# Tuning a nanobody against a Trm112 family protein

The target is a Trm112 family protein from Acidobacteriota: MALDRELLDLLICPACQGELEVVALAPDVCALLVARYREKFRDEEPVVEQGLRCQSCGLTYPVVSDIPVMLVDEALPAASQ

The starting nanobody, numbered sequentially along its chain: QVQLQESGGGLVQAGGSLRLTCALSERISDNYAMGWFRQPPGKEREFVASLFWHNGVTHYTDSVKGRFTISRDNAENTLYLQMNSLKTEDTAVYYCAANGRGPFFYPEYYDYWGQGTQVTVSS

This is the structural model for those sequences.
């Protein structure tokens, strides 16, 4: 399931309620997240390519197999461009 | 290799203040987070605060919000932790961490660590 525009319109930063933007994650960040989420789940290999970066506070929430992980505990320091 | 050196720890009475300093041997990439972690006696290392290097945005564990301030000095290549209104439960070895790329609450996603500095808060 691809990231849905309707879903994105409903999402706000769980830490500060700021607007979110879709960003690409650096390949090394994607690799470590695949390893992390593979260990947490026993299903198919997770796919990590993008995150949702808060334009206000800078927290970035990974999108794992098209599901946004909207938890502050899972947030990343955004890879700058 | 980035080398980190913490200083500023010590013994202080509850309600007091300390300022921890972390000197970095090299400038880190703007793409990374720095953080402070602590290890209370007999417990696992836990997250205290982080700072995104490129934009200076900070995050804190709930138990230190309003009392601790993480900051940086780019010219001196230094990270600080100002600790105010200290409590006995703040007693721990405090560690500076650099090169955070993953979920920043978790120590396994930081590449470089200092040796730690002891903070002891007496009642």

All structures and outcomes here are computed, and none has been confirmed by experiment.

## 1. H59V

The binder's H59, in CDR2, rests against target L59. With H59V, predicted affinity increases, and the variant becomes the running best. Valine only grazes target L59 and V72, while binder V57 shifts from target C57 to G58. A smaller side chain may let the loop settle more comfortably.

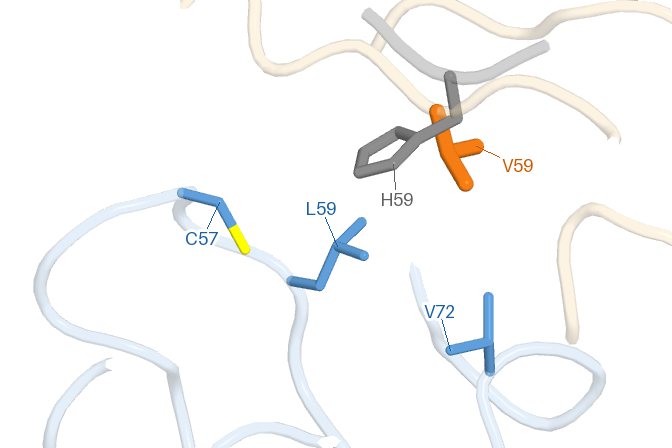
H59V, with the old side chain in gray, the new one in orange, and target C57, L59 and V72 in blue. Here and below, any dashes link polar atoms that lie close in one sampled model; only those that persist from model to model count as bonds in the text.

## 2. Y32V

Y32, in CDR1, has no consistent target contact at this stage. Should Y32V be adopted, the target is expected to be held far more weakly. No reliable bound pose emerges, and direct contacts don't explain the loss.

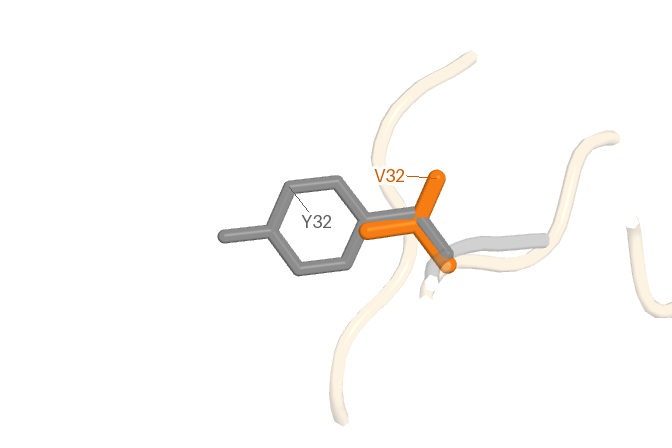
Y32V, superimposed on the earlier design's pose.

## 3. F105M

F105, in CDR3, lies against target V72 and D73. F105M is predicted to make the nanobody a stronger binder, and it joins H59V in the running best. Methionine keeps only the D73 contact, and binder V57 leaves target G58. A flexible chain may fit this helical patch better than a rigid ring.

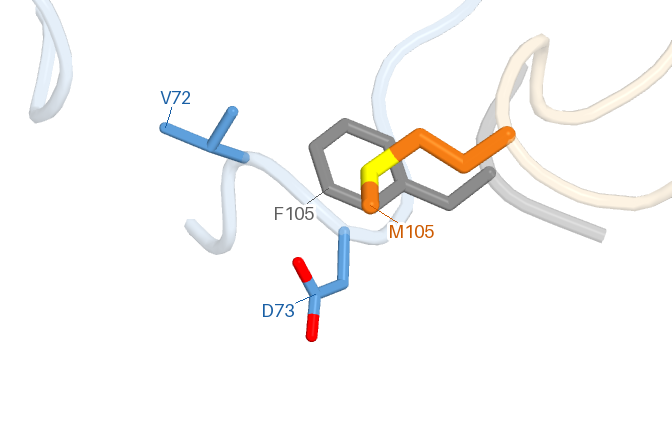
F105M beside target V72 and D73.

## 4. N55H

N55, in CDR2, just brushes target A78. Computed binding strength for N55H is lower than for the running best. Histidine brushes the same residue, but binder Y32 loses a contact it now makes with target V29. The bulkier ring may nudge the whole binder.

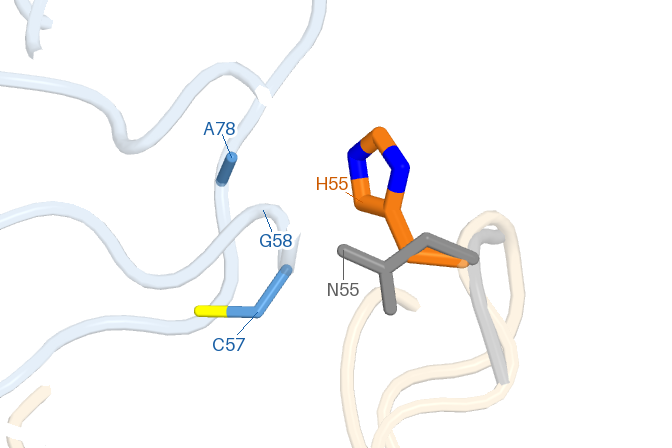
N55H near target C57, G58 and A78, with the old binder superimposed on the new pose.

## 5. F104M

In CDR3, F104 sits against target L59 and A75 and forms a backbone-to-backbone hydrogen bond with A75. The F104M variant's predicted affinity falls sharply. Methionine merely skims target D73 and A75, the hydrogen bond disappears, and binder P103 and Y109 lose interactions with target R36. New backbone bonds from binder N31 to target A78 and A79 don't compensate, suggesting that the ring anchors CDR3.

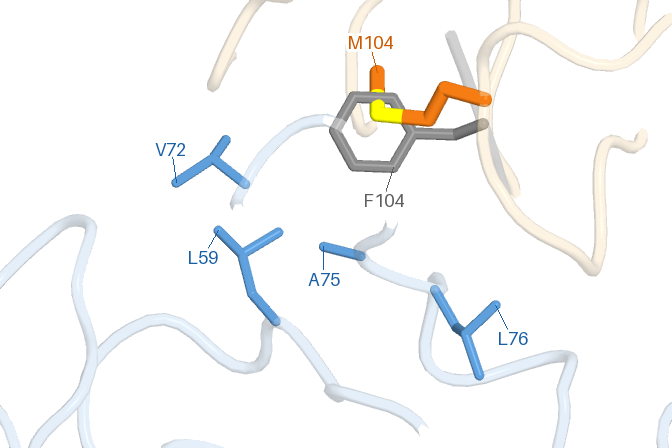
F104M among target L59, V72, A75 and L76.

## 6. Y109K

Y109, in CDR3, leans on target R36 and hydrogen-bonds to it. Should Y109K be adopted, the modelled hold on the target becomes much weaker. The variant finds no dependable pose, plausibly because it replaces the arginine's aromatic partner with a repelling positive charge.

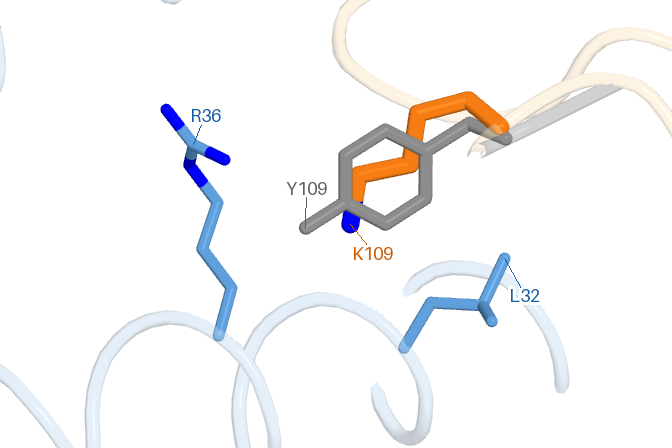
Y109K on the earlier design's pose, with target L32 and R36.

## 7. N55D

This change puts a negative charge on CDR2's N55, which lightly touches target A78. N55D is predicted to leave the nanobody far less able to bind than the running best. Its placement becomes uncertain. The faint contact explains little, though both replacements may lack the amide's particular hydrogen-bonding pattern.

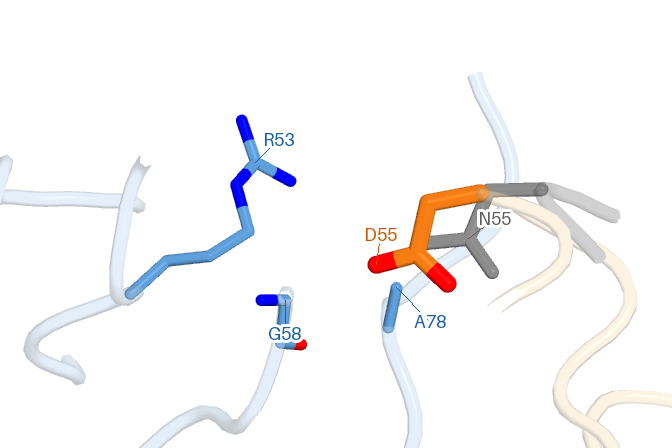
N55D on the earlier design's pose, with target R53, G58 and A78.

## 8. P103A

P103, in CDR3, nestles among target L33, R36, E74 and L76. Predicted binding strength for P103A is far below that of the running best. No convincing complex forms. Alanine probably underfills this pocket and gives up the stiffness that proline lends the loop.

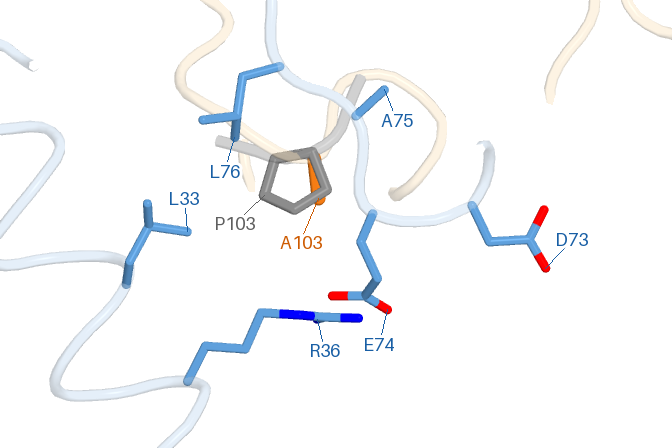
P103A on the earlier design's pose, amid target L33, R36, E74 and L76.

## 9. H54T

H54, in CDR2, contacts target S80. With H54T, predicted affinity is about the same, and the running best keeps histidine. Threonine makes only glancing contact with target A78, so the S80 interaction appears to contribute little.

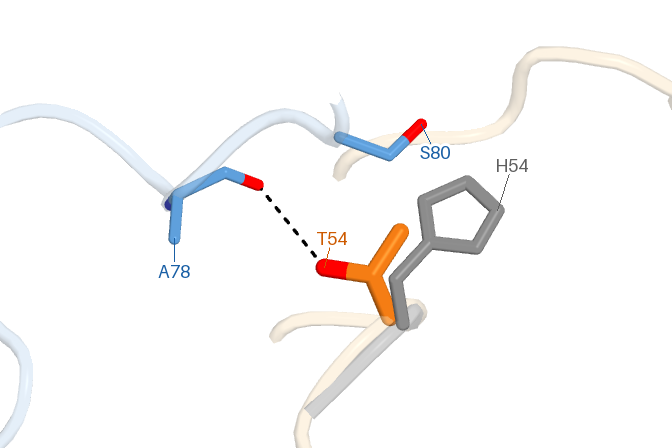
H54T beside target A78 and S80.

## 10. F52Y

F52, in CDR2, covers target L59, L76 and P77. Should F52Y be adopted, a far weaker grip is expected. Tyrosine touches target P77 and A78 but leaves both leucines, and binder Y32 loses target V29. The added hydroxyl likely suits this nonpolar patch poorly.

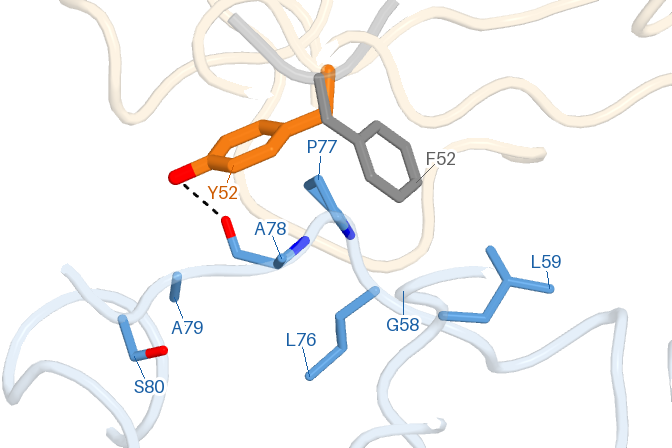
F52Y with target L59, L76, P77 and A78.

## 11. Y106M

Y106, in CDR3, makes light contact with target R36, D73 and E74. Y106M makes the nanobody a much poorer binder in the prediction. Methionine settles against R36, but binder P103 loses that residue, while binder F52 and M105 lose target L76 and D73, respectively. The tyrosine may matter mostly by positioning other side chains.

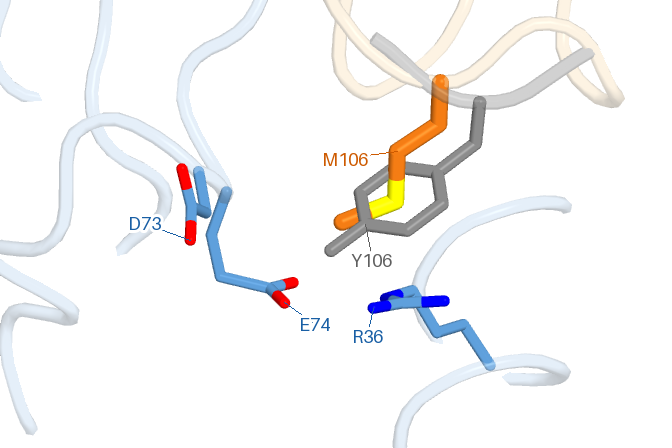
Y106M beside target R36, D73 and E74.

## 12. Y32K

In the running best, CDR1's Y32 rests on target V29 and P77. Computed binding strength for Y32K is far lower. Lysine hardly reaches P77, and gains elsewhere, including a hydrogen bond from binder Y106 to target E74, don't make up for it. Taken with Y32V, this suggests that the aromatic ring helps shape the loop or cover nonpolar surface.

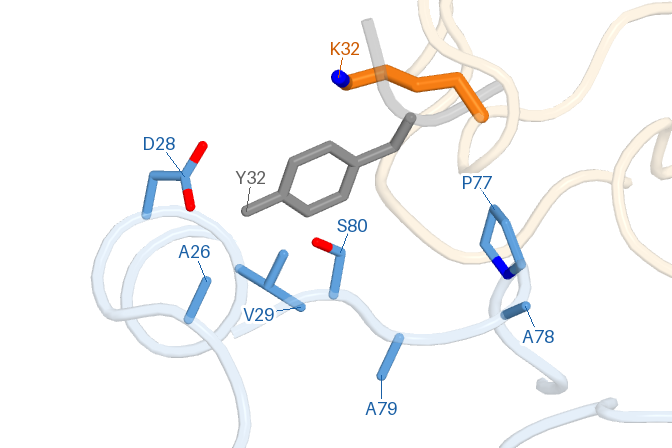
Y32K near target D28, V29 and P77.

## 13. R101I

R101, in CDR3, lies against target D28 and forms a salt bridge with it. The R101I variant's predicted affinity drops steeply. No trustworthy pose remains, probably because short, uncharged isoleucine cannot replace the ion pair.

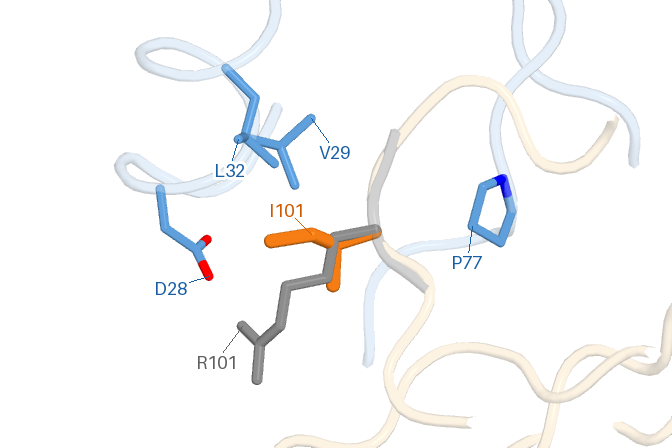
R101I on the earlier design's pose, with target D28, V29, L32 and P77.

## 14. G100S

G100, in CDR3, just grazes target P77. Should G100S be adopted, the target is predicted to be held much more loosely. The binding arrangement becomes unclear. Even a small side chain may crowd this spot or restrict a backbone shape that glycine allows.

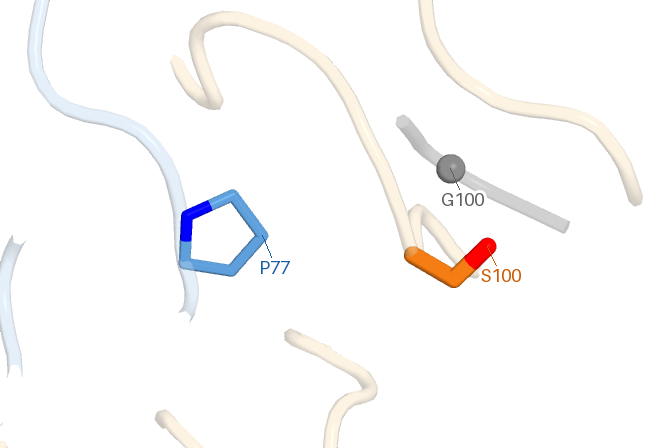
G100S beside target P77.

## 15. F52V

This change removes the CDR2 ring that spans target L59, L76 and P77. Modelled binding strength for F52V is lower than for the running best. Valine reaches only P77, while binder F104 picks up target L76 and P77. That partial compensation may explain why shrinking the side chain costs less than adding a hydroxyl.

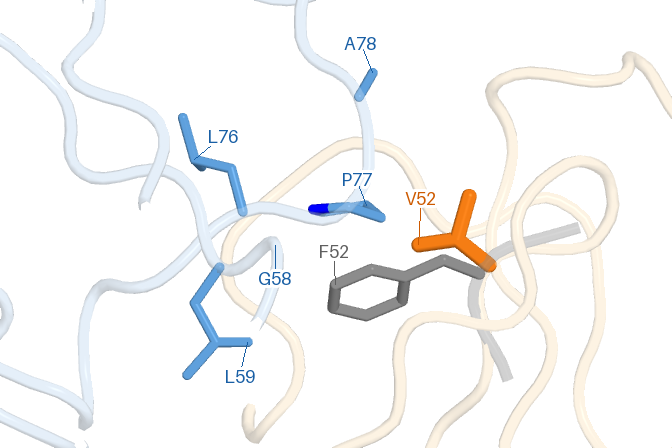
F52V with target L59, L76 and P77.

## 16. F104I

CDR3's F104 contacts target L59 and A75, with its backbone bonded to A75. With F104I, predicted affinity decreases greatly. Isoleucine preserves the hydrogen bond but lies against target P77 instead. Both it and methionine lose L59, so the ring's shape and reach seem to matter beyond simple hydrophobicity.

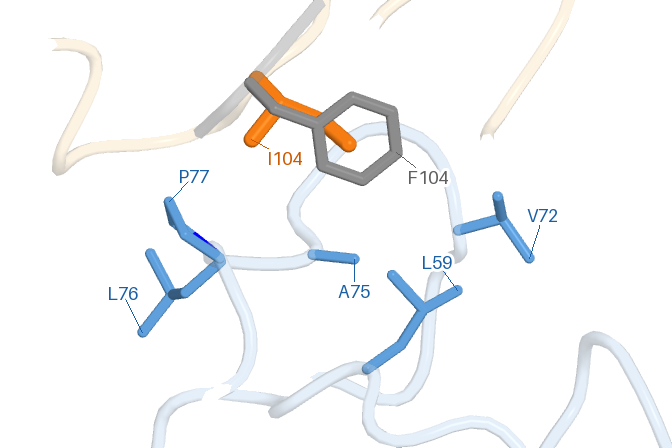
F104I among target L59, A75, L76 and P77.

## 17. G100P

Here proline replaces the CDR3 glycine that skims target P77. G100P is expected to make the nanobody a far weaker binder than the running best. Proline presses against P77, and binder N55 and Y106 gain hydrogen bonds, but binder Y32, A33 and F52 lose target V29, P77 and L76, respectively. As with serine, glycine's small size or backbone freedom is probably what is missed.

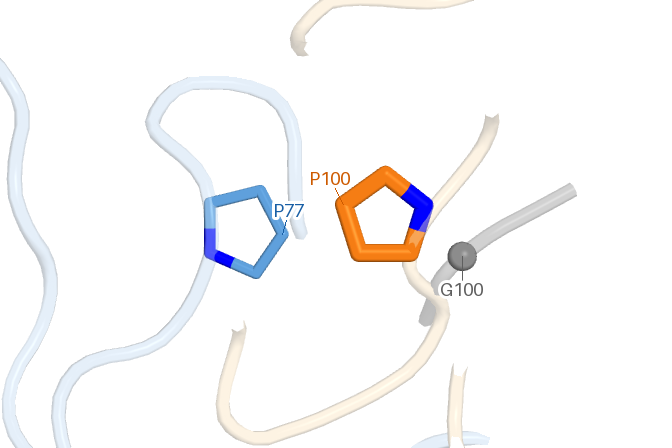
G100P beside target P77.

## What this target wants

The best design overall is H59V/F105M, predicted to bind far better than the start, with moderate confidence in its modelled interface: QVQLQESGGGLVQAGGSLRLTCALSERISDNYAMGWFRQPPGKEREFVASLFWHNGVTVYTDSVKGRFTISRDNAENTLYLQMNSLKTEDTAVYYCAANGRGPFMYPEYYDYWGQGTQVTVSS

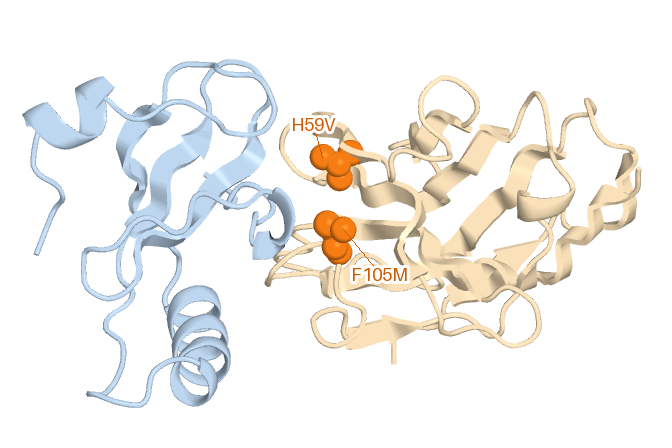
The final complex, with the target in pale blue, the binder in pale orange and the H59V/F105M side chains as orange spheres.

The predictions favor a closely fitted nonpolar core. The binder's F52 and F104 supply phenyl rings for target L59 and the A75 to P77 stretch, while binder Y32 and A33 also cover P77. A proline at binder position 103 fills the pocket between target L33, R36, E74 and L76. Alongside this core, target D28 prefers an arginine at binder position 101, and target R36 a tyrosine at 109.

Lightly touching binder residues count too, and the predictions favor keeping N55, G100 and Y106. There is more freedom at 59 and 105, where valine and methionine are preferred, and at 54, which accepts threonine. The changes to avoid are replacing the core rings, adding a hydroxyl at 52, facing target R36 with lysine, breaking the salt bridge to target D28, and giving up glycine at 100.